# Shaping a minibinder for a plasmid stabilization protein

The target is a plasmid stabilization system protein from Hyphomicrobiales, or possibly one domain of it: MKKVVYSKSSVKLLRRLAANDAKRIVSKVEQYASDPKSLGNNVKPLTGSPYIRLRVGDWRVIMDDQGVVLDIIKIGSRGSVYE

The starting design is a 94-residue minibinder: NNLEAEKRDDIRIYYNFIARLHYGVKTFFEKSPGKTPEQIKVYNQIKAVHKKAKAARKNGDADLMWKLFFELLGLLIKFMDVFGLDPIVVEPVQ

The two are predicted to dock like this:
């Protein structure tokens, strides 16, 4: 299981989310850290970068999968996460 | 039943989050030199959340576990602030 590290901005966003959204995001991140392939089409590489994108409902999680360490770079809505 | 299974999943998810972050924070804190009173206070608050989370898991108290999850998020922001950590990431170990 990968060690998961959250950026300060990601923690701030999680705190602002509705309870169910925060739960779903944390659960899916944890699932990726345990078995990346289990998430299917919800995980895609971001073209032109070393990052990957995890989809959780209307939310997107930008991650850097370094193998043993998974860095959570940014969390945002599907329209805003790339800004 | 689905409601009871959902509560057990919630308790597991939130506890795992709390326990993993506590371990990472503990590892960083123990290696940091010259800790200030503010740094020690925030760390002790995070330790208390983890202790309460262990009890909430044992008691099956999903509502308390949820409150502890949100309390931890605020404390992590304070922890990064009082240690002057880069706002991007908390490093797990030196």
């Amino acid at each position: 299981m990968k060690k998961v590290v959250y950026s300060k901005s990601s923690v701030k966003l999680l705190r602002r989310l509705a309870a169910n959204d925060a739960k779903r995001i944390v659960s899916k991140v944890e699932q990726y850290a345990s078995d990346p392939k289990s998430l299917g089409n919800n995980v895609k590489p971001l073209t032109g970068s070393p990052y990957i994108r995890l989809r959780v409902g209307d939310w997107r999680v930008i991650m850097d999968d370094q193998g043993v360490v998974l860095d959570i770079i940014k969390i945002g809505s599907r329209g805003s996460v790339y800004e | 039943n689905n409601l009871e299974a959902e509560k057990r999943d919630d308790i597991r998810i939130y506890y795992n989050f709390i326990a993993r972050l506590h371990y990472g924070v503990k590892t960083f804190f123990e290696k940091s030199p010259g800790k200030t009173p503010e740094q020690i206070k925030v760390y002790n608050q995070i330790k208390a959340v983890h202790k309460k989370a262990k009890a909430a898991r044992k008691n099956g108290d999903a509502d308390l576990m949820w409150k502890l999850f949100f309390e931890l998020l605020g404390l992590l922001i304070k922890f990064m602030d009082v240690f002057g950590l880069d706002p991007i990431v908390v490093e797990p170990v030196q």

The site combines a target strand, Lys3 to Tyr6, with a helical surface running from Lys8 to Glu30. The binder's first helix lies against target Lys23, Val26 and Ser27, while its third covers target Val11, Leu14, Arg15 and Ala19.

Each step makes one swap in the binder and compares the result with the best design so far. All structures and binding effects here are computed, and none has been checked by experiment.

## Where the helices meet

The first step, Gly74→Glu in the third helix, is computed to be unfavorable. Glycine only grazes target Arg15. Glutamate could in principle pair with that positive charge, yet the variant cannot be placed reliably on the target. Glycine stays.

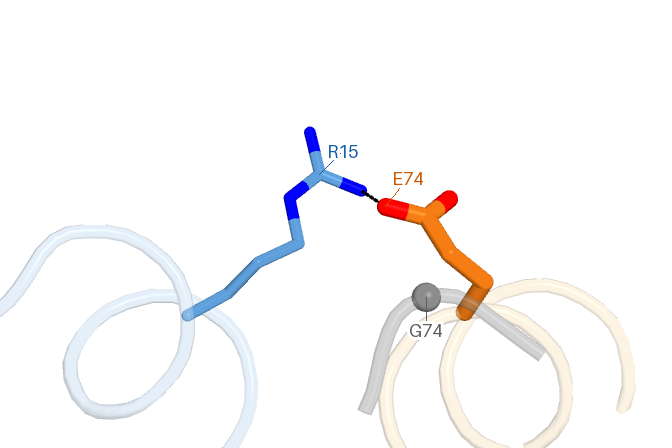
Gly74→Glu beside target Arg15, with the old side chain in gray, the new one in orange and the target in blue. Dashes in these pictures mark polar contacts in a single prediction; only those that persist from model to model count as bonds in the text.

With Asp10→Thr in the first helix, the design is predicted to bind more tightly. A salt bridge to target Lys23 becomes a hydrogen bond, with packing preserved, and binder Tyr14 gains a hydrogen bond to the backbone of target Ala19. Stripping water from aspartate may cost more than its salt bridge repays. Thr10 is carried forward.

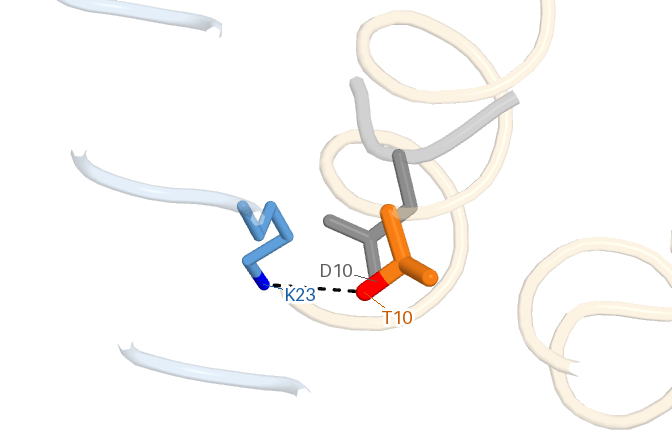
Asp10→Thr next to target Lys23.

One turn along, Ile13→His makes the modelled interface deteriorate sharply. Isoleucine rests against target Lys23 and Ser27, whereas histidine leaves the binding arrangement uncertain. A flat, polar ring is probably a poor substitute for a branched hydrocarbon here.

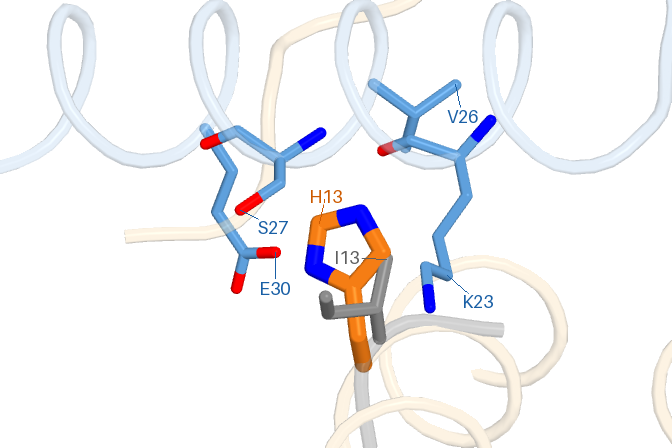
Ile13→His overlaid on the earlier design's pose, with target Lys23, Val26, Ser27 and Glu30.

Leu73→Lys, in the third helix, is predicted to bind far more weakly. Leucine nestles among target Val11, Leu14 and Arg15, and no dependable complex emerges with lysine. The likely problem is a positive charge in a greasy patch beside an arginine.

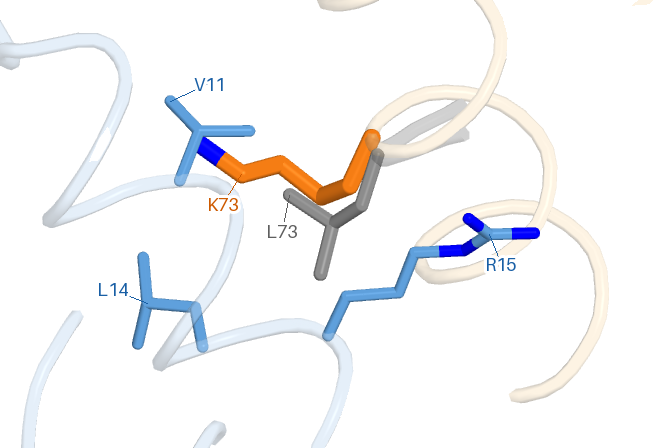
Leu73→Lys overlaid on the earlier design's pose, with target Val11, Leu14 and Arg15.

## The loop at target Lys8 and the helical face

In the loop after the third helix, Asp86→Met is computed to be unfavorable. Aspartate lies against target Lys8 and hydrogen-bonds to its backbone. Methionine finds no lasting partner, and binder Val89 also loses touch with target Lys3. The short polar side chain may help pin this stretch in place.

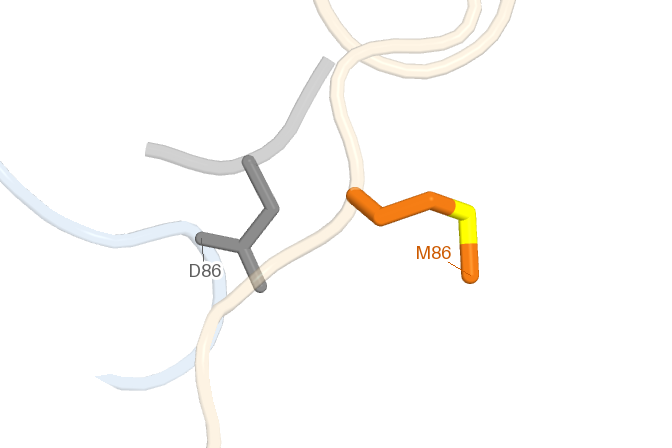
Asp86→Met, with the old binder overlaid on the new pose and no target residue close enough to draw.

Back on the first helix, Ile13→Lys is predicted to weaken binding greatly. Isoleucine's packing against target Lys23 and Ser27 gives way to an uncertain placement of the binder. Lysine offers a long carbon chain, but its charged tip probably sits badly beside the target's own lysine.

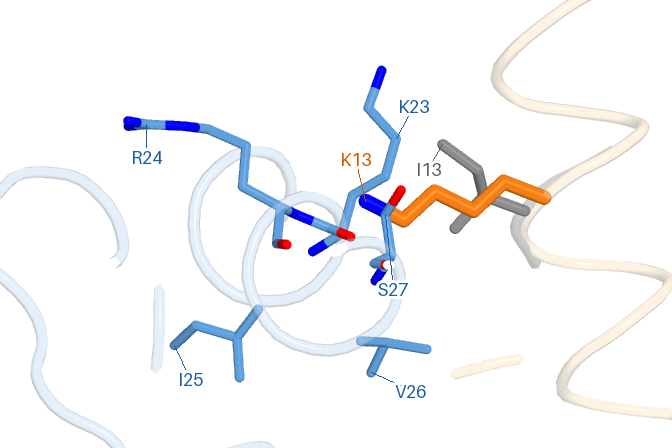
Ile13→Lys overlaid on the earlier design's pose, with target residues Lys23 through Ser27.

The modelled interface deteriorates with Gly74→Tyr. The ring packs against target Arg15, which glycine hardly reaches, but binder Asp86 stops packing against target Lys8. Since glutamate also loses here, a large side chain may disturb how the binder sits, even when it adds a local contact.

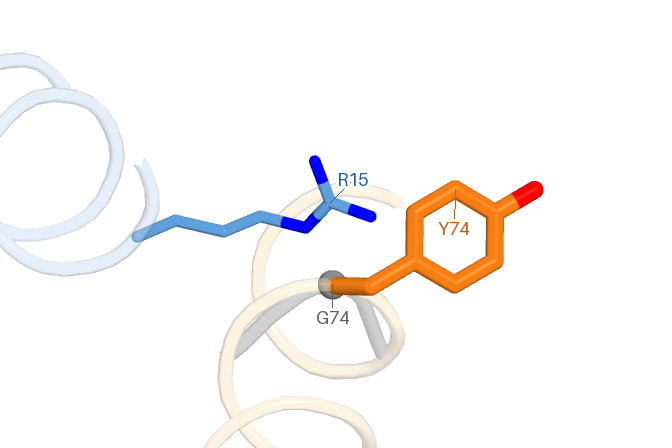
Gly74→Tyr beside target Arg15.

Ile13→Ser is computed to be strongly unfavorable. Where isoleucine covers target Lys23 and Ser27, the small hydroxyl side chain yields no trustworthy bound structure. Histidine, lysine and serine differ widely in size, so their shared result suggests that this position needs nonpolar packing. Ile13 stays.

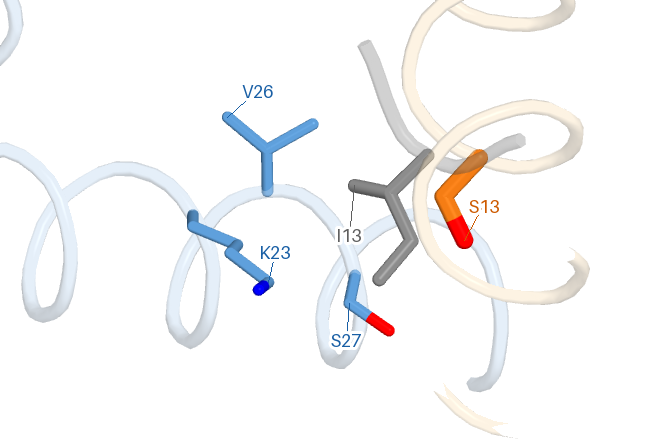
Ile13→Ser with target Lys23, Val26 and Ser27.

## The paired strands and the helices beside them

Ile88→Met, in the binder's strand, leaves predicted binding about the same. Isoleucine's backbone hydrogen-bonds to that of target Tyr6, while methionine only brushes target Val5. The contacts do not explain why this costs so little. Isoleucine is retained.

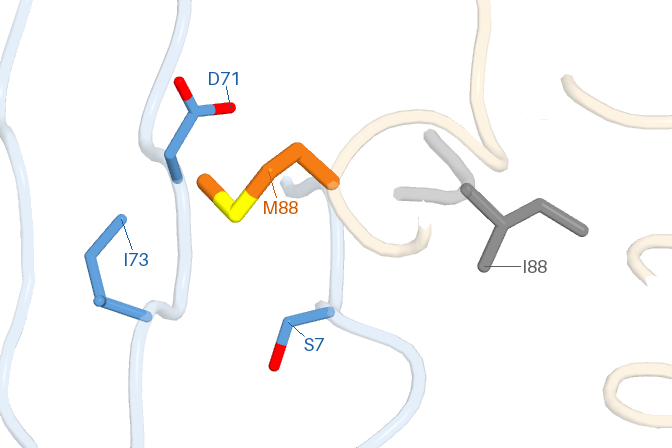
Ile88→Met, with the old binder overlaid on the new pose near target Ser7, Asp71 and Ile73.

Early in the first helix, Glu6→Val is computed to be neutral. Neither side chain holds a steady contact with the target in this comparison, which may explain the indifference. Elsewhere, binder Asp86 trades its packing against target Lys8 for a hydrogen bond between their backbones. Glu6 stays.

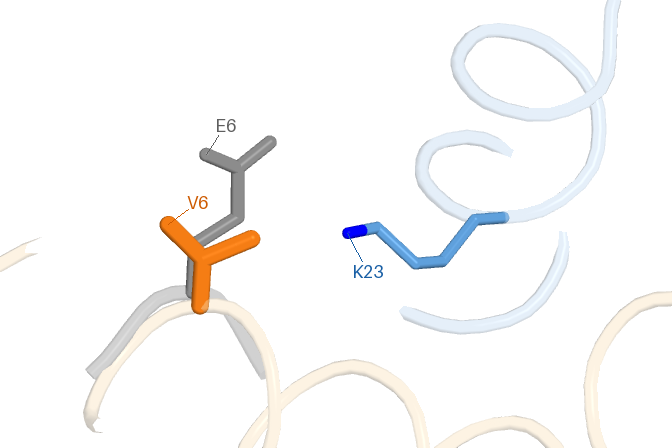
Glu6→Val near target Lys23.

In the strand, Val90→Ala is predicted to bind much more tightly. Both residues pack against target Val4 and share a backbone hydrogen bond with it, but alanine gives up valine's contact with target Tyr6. The lost contact does not itself explain the gain, though a smaller side chain may let the strands settle together with less crowding. Ala90 joins Thr10 in the best design so far.

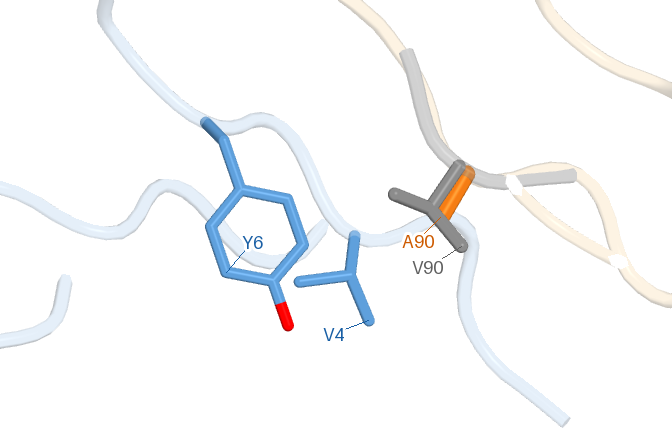
Val90→Ala with target Val4 and Tyr6.

On the third helix, Leu73→Tyr causes a large deterioration in the modelled interface. Leucine fits against target Val11, Leu14 and Arg15, but the tyrosine variant has no well-defined way to dock. Its rigid ring is plausibly too bulky for this space.

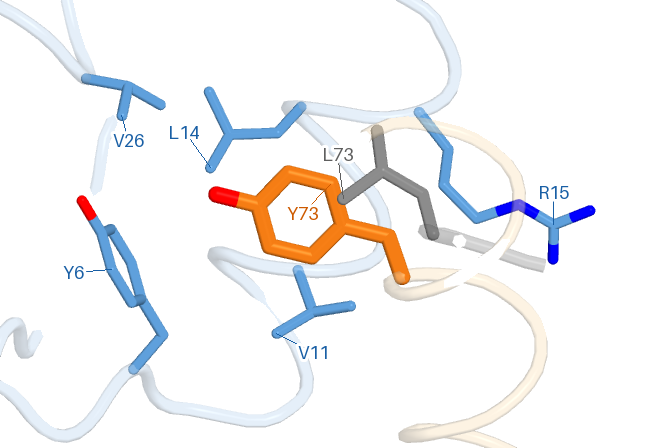
Leu73→Tyr among target Tyr6, Val11, Leu14, Arg15 and Val26.

## The prolines flanking the strand

Pro92→Leu, just past the strand, is computed to be highly unfavorable. Proline sits against target Met1 and Lys3. Leucine keeps no stable contact, and neighboring binder Glu91 loses its packing against target Lys3 too. Proline's ring restricts the backbone, which may hold the tail in a shape that suits the target.

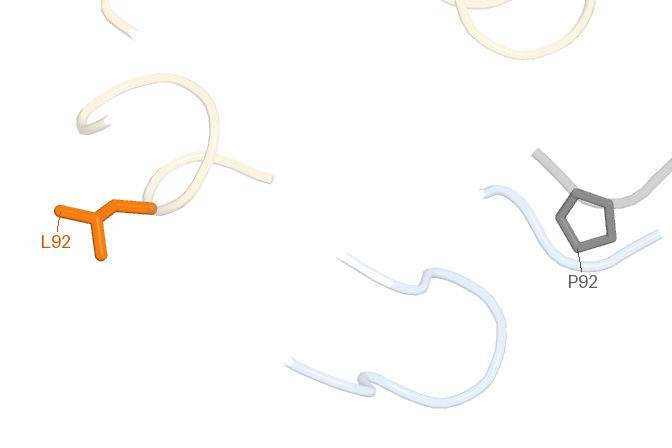
Pro92→Leu, with the old binder overlaid on the new pose and no target residue within drawing range.

Just before the strand, Pro87→Lys makes little difference to predicted binding. Either residue packs against target Val5. Binder Asp86 exchanges its packing and hydrogen bond at target Lys8 for a backbone-to-backbone bond, so this loop seems able to adjust. The swap is not adopted.

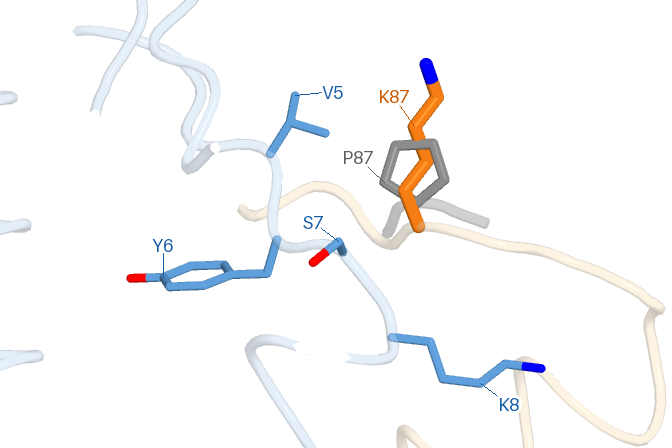
Pro87→Lys alongside target Val5, Tyr6, Ser7 and Lys8.

## The aromatics around target Ala19

With Tyr14→Phe on the first helix, the modelled interface improves. Removing the hydroxyl ends the hydrogen bond to the backbone of target Ala19, while the ring still leans on target Lys23. Binder Thr10 also stops packing against that lysine. These losses do not account for the gain, but phenylalanine may be cheaper to bury. Phe14 is carried forward.

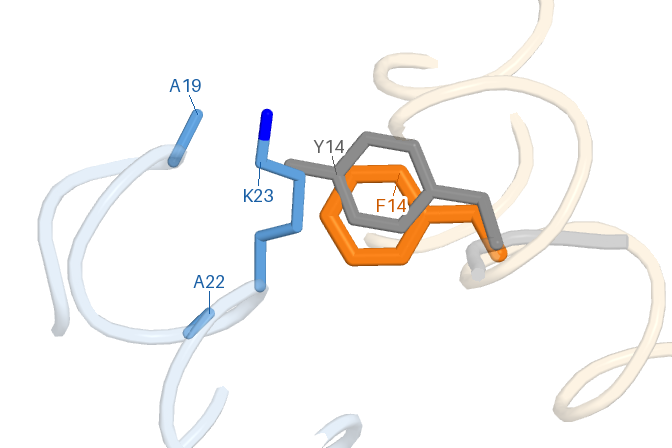
Tyr14→Phe with target Ala19, Ala22 and Lys23.

Trp66→Thr, on the third helix, is computed to be favorable. Tryptophan presses against target Ala19, whereas threonine scarcely reaches it, and binder Ile88 gains packing against target Tyr6. Less bulk here may let the binder seat better elsewhere. Thr66 enters the best design so far.

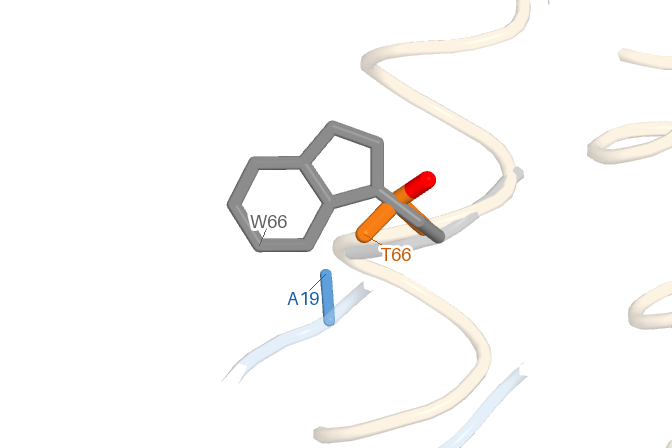
Trp66→Thr beside target Ala19.

## Around target Val11 and Lys23

Leu73→Thr leaves the modelled interface about as good as before. Threonine keeps contact with target Val11 and Arg15 but not Leu14. Binder Phe17 now reaches target Leu14, and binder Phe14 and Phe70 pick up target Ala22 and Leu17, respectively, while binder Ile88 loses its packing against target Tyr6. The neighbors apparently compensate for a small, uncharged residue in a way they cannot for lysine or tyrosine. Leucine stays.

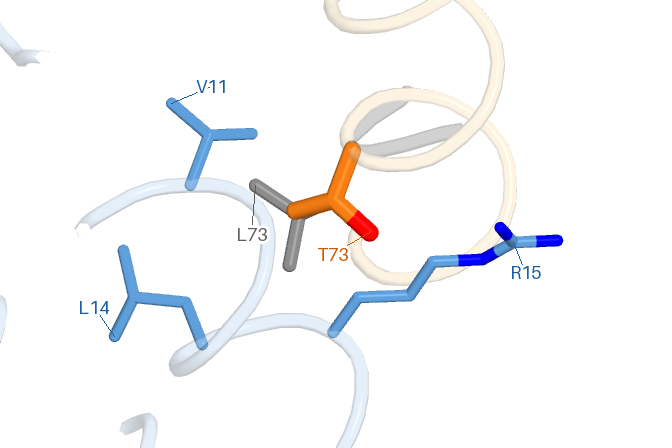
Leu73→Thr with target Val11, Leu14 and Arg15.

Thr10→Arg is predicted to bind about equally well. Threonine's hydrogen bond to target Lys23 is replaced by a glancing touch. This suggests that the earlier gain owes more to removing aspartate than to that particular bond. Thr10 remains.

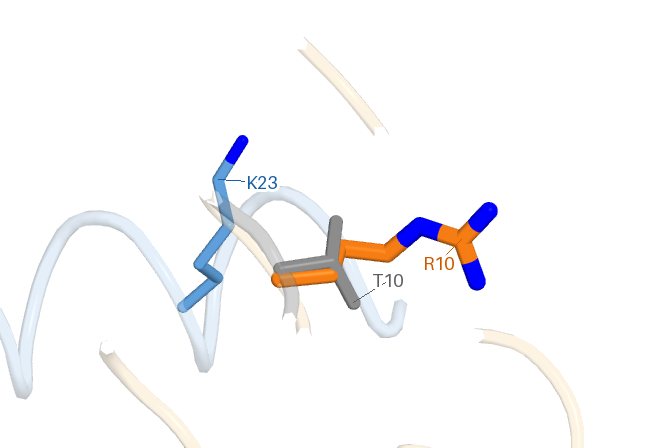
Thr10→Arg next to target Lys23.

Leu76→Met, on the third helix, is computed to have essentially no effect. Methionine packs against target Val11, which leucine only skims, but binder Ile88 loses its packing against target Tyr6. The two changes may offset each other, and leucine is kept.

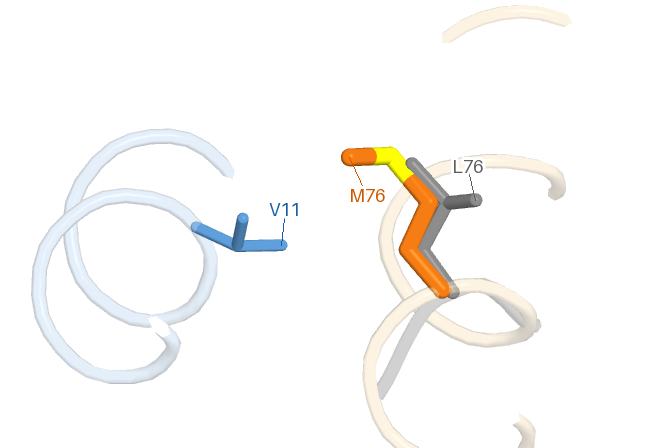
Leu76→Met beside target Val11.

## The whole interface

The best design of the series carries Asp10→Thr, Tyr14→Phe, Trp66→Thr and Val90→Ala. It is predicted to bind far more tightly than the start, and its interface is modelled with confidence.

Its sequence is: NNLEAEKRDTIRIFYNFIARLHYGVKTFFEKSPGKTPEQIKVYNQIKAVHKKAKAARKNGDADLMTKLFFELLGLLIKFMDVFGLDPIVAEPVQ

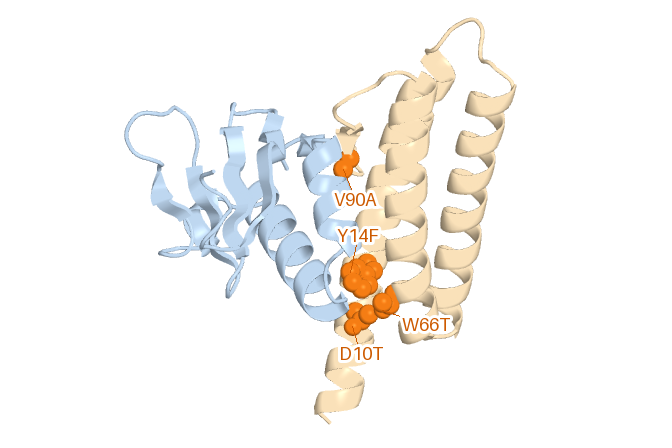
The final complex, with the target in pale blue, the binder in pale orange and the side chains that differ from the start as orange spheres.

The predictions favor a nonpolar face against the target's helices. Binder Ile13, Phe14, Phe17 and Phe69 cover the area around target Lys23 and Val26, while binder Phe70, Leu73, Ile77 and Met80 cover the area around target Val11 and Arg15. Salt bridges link binder Glu6, Arg20, Asp81 and Glu91 to target Lys23, Glu30, Lys8 and Lys3, respectively. Most of these binder positions are never varied, so their roles rest on the modelled contacts alone.

Among the helical positions tested, the models prefer isoleucine to polar residues at 13, phenylalanine to tyrosine at 14, and threonine to tryptophan at 66. Position 73 accepts leucine or threonine, but not lysine or tyrosine. Position 10 accepts threonine or arginine and fares less well with aspartate, and glycine beats both larger residues tried at 74.

Along the target's strand, the predictions favor backbone pairing through binder residues 88 and 90, with a small alanine at 90, flanked by hydrogen-bonding Asp86 and rigid Pro92. They argue against trading those two flanking residues for flexible nonpolar ones, and against choosing a bulky side chain simply because it touches more of the target.